# Designing a minibinder against RecX

The target is regulatory protein RecX from an unclassified Novosphingobium.

Target sequence: MHDEQNRPRRARPIPPQLDDAQLEELALGYVARFATSTGKLADYLKRKLRERGWDEDTPAPDIPALLARFAERGFIDDPGYAQARSETLRRRGLGDRRIDQTLNQAGIGADLRAANRSSERASREAALAFARKRRLGPFAGRGDPGAAPSDPKTREKHIAALLRGGHALGNARFIVNAVDVAEIEEWVLEGIDDDEPAQDHG

Starting binder sequence: MSSDEEDRKEFRKLMRQFKEVRRKVLEKEFESDDDDDDDDDDDDPEERRKELRKLRKKLQRLMYKLIKLEAKMRKRKKQ

Here is the predicted structure of the unmutated complex.
Amino acid sequence: MHDEQNRPRRARPIPPQLDDAQLEELALGYVARFATSTGKLADYLKRKLRERGWDEDTPAPDIPALLARFAERGFIDDPGYAQARSETLRRRGLGDRRIDQTLNQAGIGADLRAANRSSERASREAALAFARKRRLGPFAGRGDPGAAPSDPKTREKHIAALLRGGHALGNARFIVNAVDVAEIEEWVLEGIDDDEPAQDHG
Amino acid sequence: MSSDEEDRKEFRKLMRQFKEVRRKVLEKEFESDDDDDDDDDDDDPEERRKELRKLRKKLQRLMYKLIKLEAKMRKRKKQ
């Protein structure tokens, strides 16, 4: 018998190997506790597989098939998750780059991230909300009659702040270079609200 | 006689409730997760967590009812 360092020390007490039934039980327990995405559930199950191991005498686990069954049964809803998260972030004034990054970190796939991109009007609304909150562009001169900063260095800093908030460069430049808040508000309303086939659900 | 129809009707009702509660849980989770300007720092982080915990318990109860009913309906089909 060789020494302990190359033995399954963690397996001696009780090796908690997983099989298909146990993997599904873990998934059910997770979705019963959390309003989750397919990606987050997948990450959880993959972590459990690394921690517990898999029964080598059976075929490899098919996590995608399990997740597809859970979606079909209605226990997870990635479209609803992505929509709720993107709407909240957009209402807070974040731009599509930050929203996409956040959804990606939550494991939302590329198709759903694309489906939740802001309309032109919605992206302008979010940029306006961000600039108002952070006092950028004409909002920096609120004590005065809302005059935009004339210093090019300050304008560049304000544009960079909007870019860090996830806003498109064109929107950031428009806001920072606007002569006053009213011009921005008109520009927002001029944005296309291009949810073509469906009515705007908010 | 219409036990199968009653079970399907109940399943649809529970599923609608589950989806509605899940939406509320998502909204509450996202409000607590990322919000500096909703974080008044004054009075209600504890109340928000209490509300979220109640919603999660309701979500869990609905899930268990759905699983139980789904199993009943599958057993009936195999007869």
């Amino acid at each position: 018998m060789h020494d302990e360092q190359n033995r399954p020390r963690r397996a001696r007490p009780i090796p908690p190997q997983l099989d298909d039934a146990q993997l599904e039980e873990l998934a059910l327990g997770y979705v019963a506790r959390f309003a989750t995405s397919t990606g987050k559930l997948a990450d959880y199950l993959k972590r459990k597989l690394r921690e517990r191991g898999w029964d080598e005498d059976t075929p490899a686990p098919d996590i995608p098939a399990l997740l597809a069954r859970f979606a079909e049964r209605g226990f997870i809803d990635d479209p609803g998750y992505a929509q709720a998260r993107s709407e909240t972030l957009r209402r807070r004034g974040l731009g599509d780059r930050r929203i996409d990054q956040t959804l990606n970190q939550a494991g939302i796939g590329a198709d759903l991230r694309a489906a939740n991109r802001s309309s032109e009007r919605a992206s302008r609304e979010a940029a306006l909300a961000f600039a108002r909150k952070r006092r950028l562009g004409p909002f920096a001169g609120r004590g005065d009659p809302g005059a935009a900063p004339s210093d090019p260095k300050t304008r560049e800093k304000h544009i960079a702040a909007l870019l860090r908030g996830g806003h498109a460069l064109g929107n950031a430049r428009f806001i920072v270079n606007a002569v006053d808040v009213a011009e921005i508000e008109e520009w927002v309303l001029e944005g296309i609200d291009d949810d073509e086939p469906a009515q705007d659900h908010g | 006689m219409s036990s199968d129809e009653e079970d399907r009707k109940e399943f649809r009702k529970l599923m609608r409730q589950f989806k509605e509660v899940r939406r509320k849980v998502l909204e509450k989770e996202f409000e607590s997760d990322d919000d500096d300007d909703d974080d008044d720092d004054d009075d209600d982080p504890e109340e928000r967590r209490k509300e979220l915990r109640k919603l999660r318990k309701k979500l869990q109860r609905l899930m268990y009812k759905l699983i139980k009913l789904e199993a009943k309906m599958r057993k009936r089909k195999k007869q």

Nothing here has been tested in the lab: the structures and all effects on binding are a model's predictions.

## 1. What do L59K and E70A do to the starting design?

The modelled interface deteriorates. In the binder's second helix, L59 only grazes the target, whereas K59 rests against target A32 and hydrogen-bonds to the backbone of V31 and F34. Further along, alanine gives up E70's salt bridge to target R73, and the binder's R22 and V25 lose contact with target A35. The lost charge pair may outweigh the new bonds, but the mutations are not separated. The starting design remains the working design.

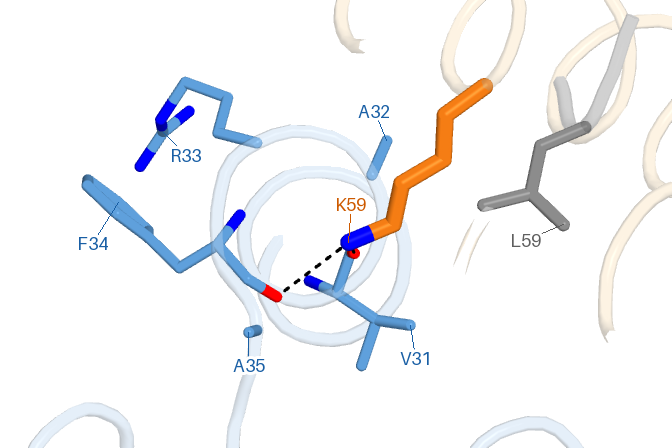
L59K beside target V31 to A35, with the old side chain gray, the new one orange and target residues blue. Only one of the repeated predictions is pictured each time, with dashes for its possible hydrogen bonds; the text follows the consensus of the predictions, so the two can differ.

## 2. How does the first helix take R22W with D33A?

The variant ranks about level and is not kept. Binder R22 touches target A35, hydrogen-bonds to the backbone of G74 and F75, and forms a salt bridge with D77. Tryptophan trades those polar links for packing against A35, G80 and Y81, which may compensate. D33A removes only a faint contact with target R85.

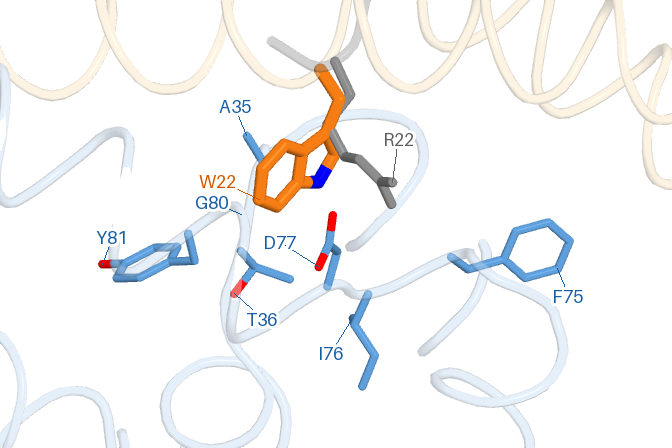
R22W among target A35, F75, D77, G80 and Y81.

## 3. What happens with D35Q in the binder's loop?

Predicted binding is essentially unchanged, and the working design stays. Neutral glutamine loses the aspartate's salt bridge to target R92, and binder F30 slips off target A84. The bridge seems dispensable, perhaps because the acid-rich loop offers R92 other partners, such as D38.

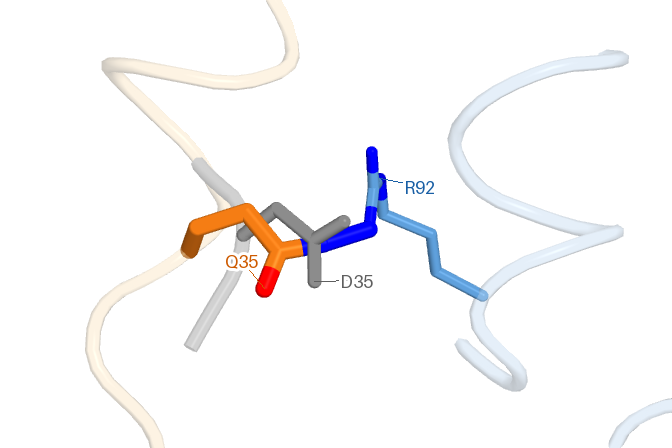
D35Q near target R92.

## 4. Where do M15L and D34Y leave the design?

It ranks higher, and this variant becomes the working design. In the binder's first helix, leucine lies against target G74 just as methionine did. At the end of that helix, Y34 gives up a salt bridge to target R85 for light contacts with R92, L94, K133 and R134, while binder R23 gains a bridge to target E87. The contacts do not clearly explain the gain, and neither mutation can take sole credit.

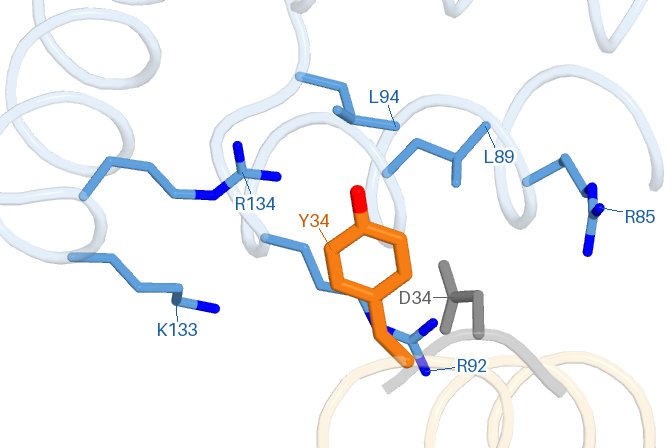
D34Y with target R85, R92, L94, K133 and R134.

## 5. What does the charge reversal E70K do?

It is predicted to weaken binding greatly, and is discarded. Binder E70 lies along target R73 and forms a salt bridge with it. With lysine there, the model cannot place the binder reliably, so there are no new contacts to interpret. The likely cause is that attraction has become repulsion between two positive side chains.

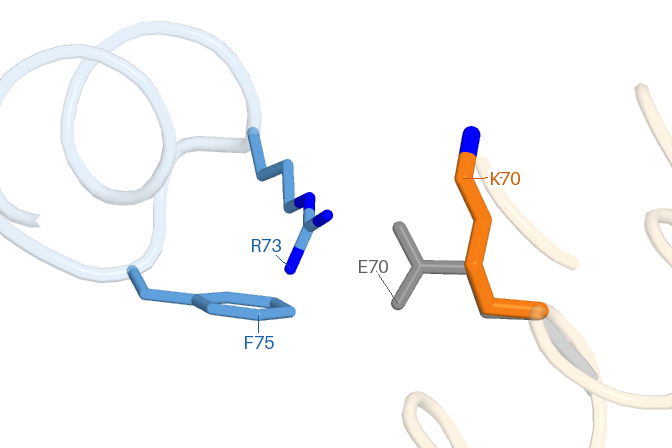
E70K by target R73 and F75.

## 6. How do D33E and L59I fare together?

The variant ranks lower and is set aside. Binder E33 reaches target R85 for a salt bridge that the shorter aspartate does not make, and binder E31 gains one with target R91. I59 touches target A32 as leucine did, but binder V25 loses target A35. Isoleucine, branched close to the backbone, may sit less well in the helix, though the pair does not establish that.

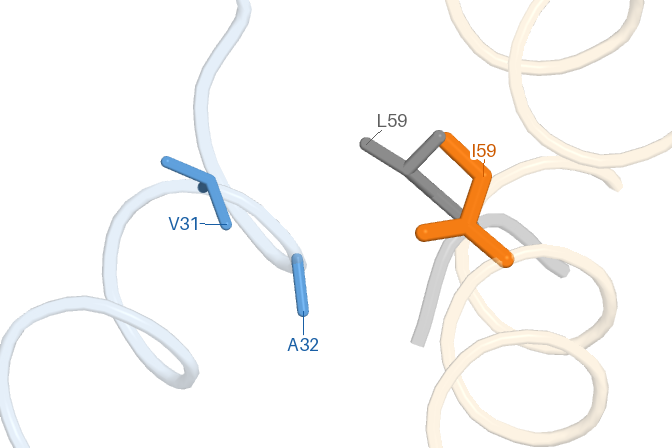
L59I next to target V31 and A32.

## 7. What comes of L59H?

The modelled interface improves, and H59 joins the working design. Histidine keeps leucine's contact with target A32 and adds a hydrogen bond to that residue's backbone. Binder Y64 also settles against A32. A compact polar ring plausibly suits this spot because it can bond to exposed backbone while still fitting against a small alanine.

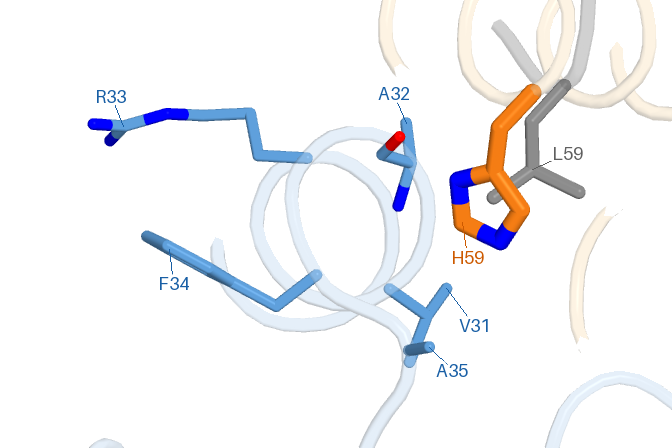
L59H alongside target V31 to A35.

## 8. What is the effect of F18Y with E70F?

The pair is predicted to weaken binding and is dropped. Binder F18 sits against target F75, whereas tyrosine only brushes V31, G74 and F75. F70 still lies along target R73 but cannot form a salt bridge. Either the looser aromatic contact or the missing charge could be responsible.

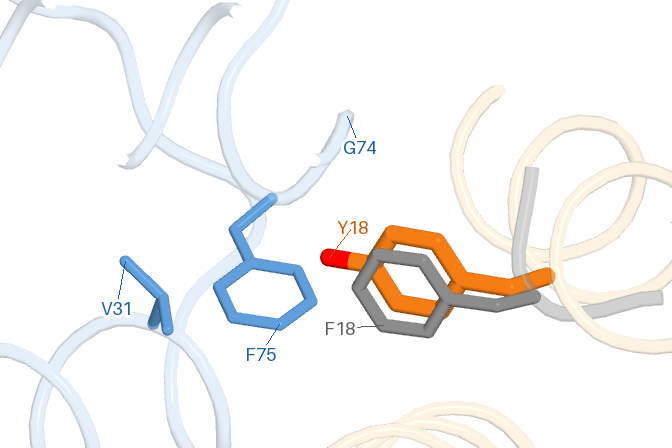
F18Y near target V31, G74 and F75.

## 9. How does the second helix respond to H59F and Q60I?

The variant ranks far lower, so both old residues stay. F59 spreads across target V31 to A35 but cannot make histidine's hydrogen bond. I60 hardly reaches target A32, which glutamine rested against. Binder Y64 also loses A32, and V25 loses A35. Broader hydrophobic coverage apparently does not make up for the weakened hold around A32, though the blame cannot be divided.

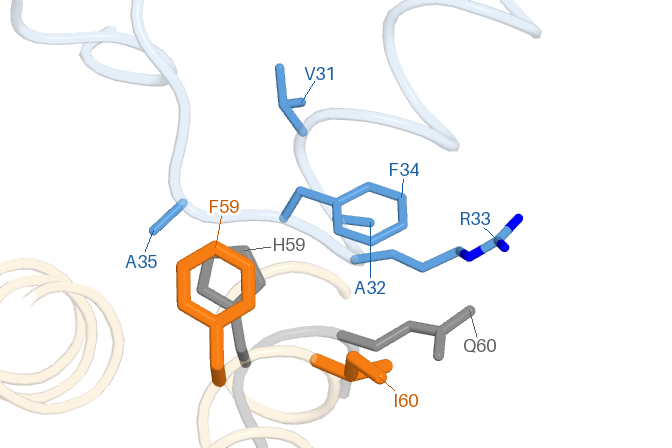
H59F and Q60I facing target V31 to A35.

## 10. What about H59Y by itself?

The modelled interface deteriorates, and histidine is retained. Tyrosine touches target V31, A32, F34 and A35, and hydrogen-bonds to the backbone of V31 and F34 instead of A32. Binder V25 again loses target A35. The bonds resemble those of K59 in variant 1, suggesting that where the side chain fits and bonds matters more than how much it touches.

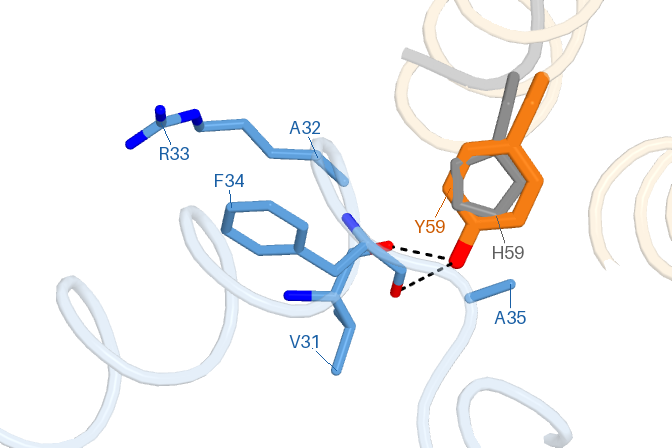
H59Y against target V31 to A35.

## 11. What does K19Y change?

The design ranks lower, and the mutation is not adopted. K19, in the binder's first helix, just skims target G74. Tyrosine hydrogen-bonds to that glycine's backbone and leans on D77, while binder L66 loses contact with target F75. Removing a positive charge near the acidic D77 might cost something, but the contacts leave the cause unclear.

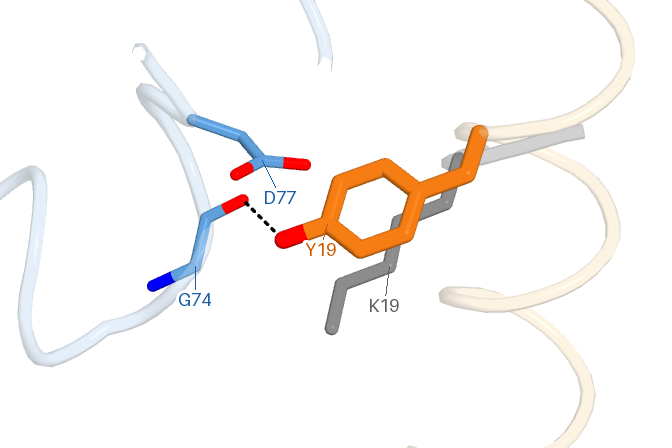
K19Y with target G74 and D77.

## 12. How does F18Y behave alongside F11D?

Predicted binding weakens, and the working design stands. Binder F11 lightly touches target R73 and F75, whereas aspartate makes no lasting contact. This time Y18 stays against F75 and hydrogen-bonds to the backbone of target V31 and F75. Binder E31 gains a backbone hydrogen bond with target R92 and H59 reaches target F34, but L66 loses F75. Thinner hydrophobic cover around F75 may be the cost; F18Y is never tested alone.

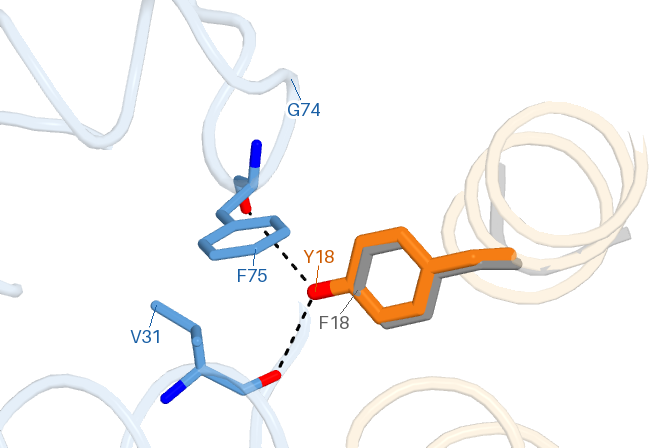
F18Y beside target V31, G74 and F75.

## 13. What follows from L15H and E70D?

The modelled interface holds about steady, and neither mutation is carried forward. Binder H15 keeps the contact with target G74 and adds a hydrogen bond to its backbone. D70 preserves the salt bridge to target R73 and also touches F75. Nearby contacts reshuffle: binder I67 gains F75, while L66 loses it and R22 loses its bond to the F75 backbone. Compared with alanine, lysine and phenylalanine, aspartate suggests that negative charge matters more than length at position 70.

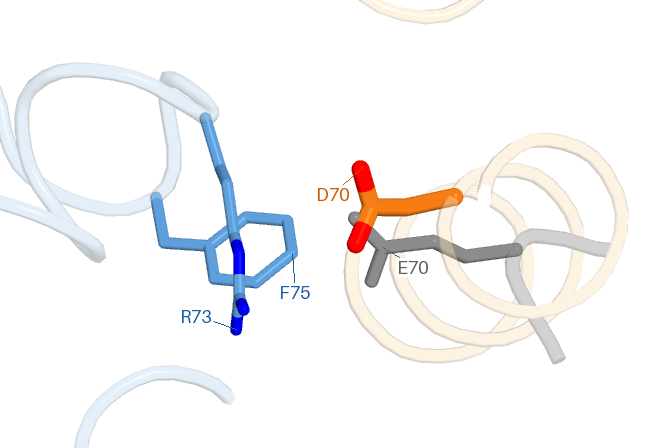
E70D next to target R73 and F75.

## 14. What happens when K19Y is paired with R23K?

This variant ranks lower and is left behind. Binder Y19 again bonds to the backbone of target G74 and lies against D77, and L66 again loses target F75. K23 grazes target A84, as arginine did, along with E87, and binder H59 picks up target F34. The conservative second mutation does not rescue K19Y.

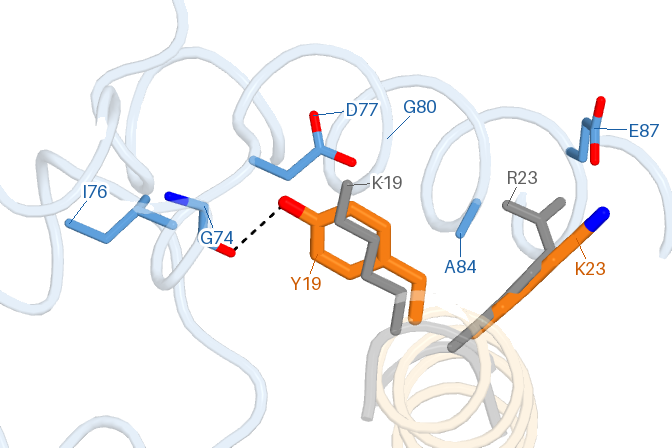
K19Y and R23K with target G74, D77, A84 and E87.

## 15. How do R22F and Q60H affect the interface?

It deteriorates sharply in the model, and both mutations are rejected. Binder F22 touches target A35 and Y81 but loses arginine's hydrogen bonds to the G74 and F75 backbone. H60 keeps glutamine's contact with target A32, yet its neighbour H59 shifts its packing from A32 to F34. Target F75 loses binder L66 and gains E70. Since W22 sheds the same bonds without an overall penalty in variant 2, their loss alone is an unlikely explanation. The smaller ring or the disturbance at A32 may contribute.

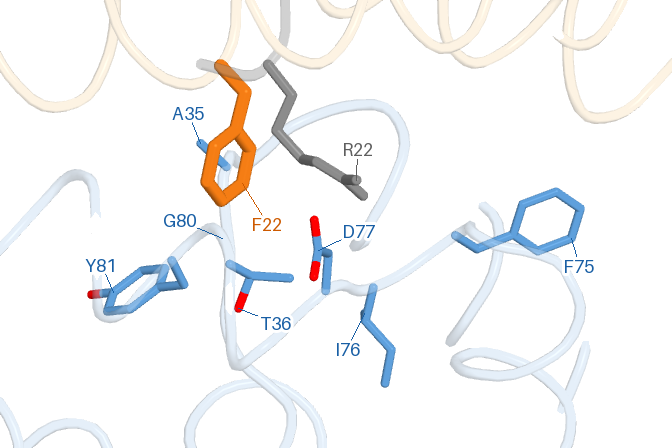
R22F among target A35, F75, D77 and Y81.

## 16. What results from E27P with D33E?

The pair is predicted to strengthen binding and enters the working design. Binder P27 skims target A84 and T88, where glutamate skimmed only T88. As in variant 6, E33 forms a salt bridge with target R85 and E31 with R91, and V25 loses target A35, so that loss is evidently tolerable. Binder F30 also gains contact with target Y81 and A84. Proline often bends a helix and might reposition this stretch, but its share of the gain is not isolated.

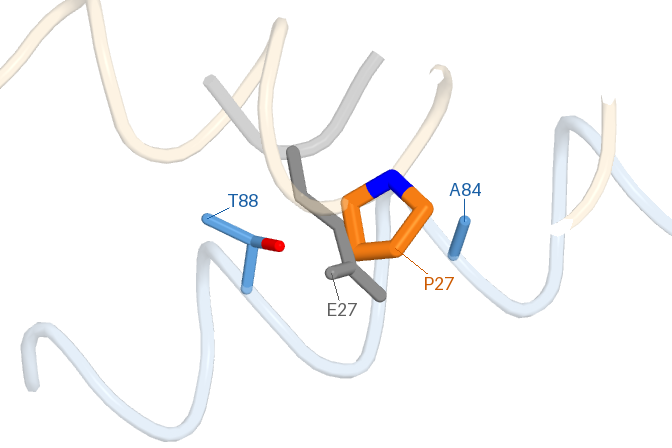
E27P near target A84 and T88.

## Which design comes out on top?

Variant 16 is the best overall. It carries M15L, E27P, D33E, D34Y and L59H, ranks far higher than the start, and has a confidently predicted interface.

Final binder sequence: MSSDEEDRKEFRKLLRQFKEVRRKVLPKEFESEYDDDDDDDDDDPEERRKELRKLRKKHQRLMYKLIKLEAKMRKRKKQ

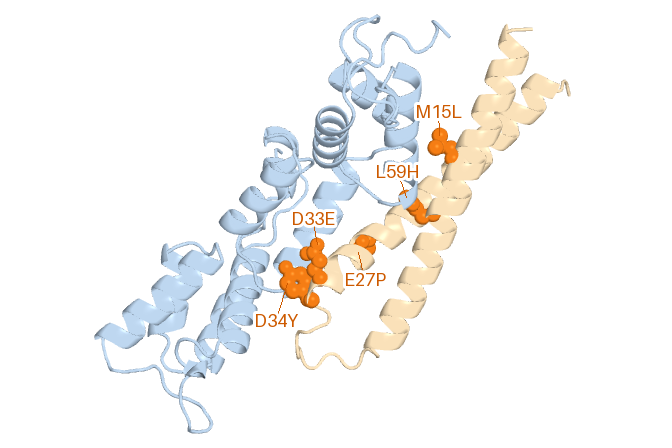
The whole final complex, with the target pale blue, the binder pale orange and the side chains that differ from the start as orange spheres.

## What does RecX want from a binder?

The predictions favor hydrophobic side chains over the target's nonpolar patches. Binder L15, F18, M63 and I67 together cover target L28, V31, G74 and F75, while L26 and F30 cover A35, Y81, A84 and T88. Several of these are never mutated, so their importance is inferred from the structure.

Exposed target backbone appears to suit well-placed polar groups. Histidine at binder position 59, bonded to target A32 and supported by Q60 and Y64, is the one gain traced to a single mutation. Binder R22 bonds to the backbone of target G74 and F75, though a variant with tryptophan there holds level.

The target's basic residues favor acidic partners, most clearly glutamate or aspartate at binder position 70 for R73. Binder E31 and E33 meet target R91 and R85, and the loop's D37 and D39 engage K133, with D39 also reaching R92. Not every bridge seems necessary, as the variants at binder positions 34 and 35 show.

The predictions argue against a positive charge at binder position 70 above all, and against tyrosine at 19 or 59. Variants that lose the acid at 70 or replace F18 or Q60 also rank lower, although paired mutations blur the cause. Extra contacts alone are a poor guide to which design the model prefers.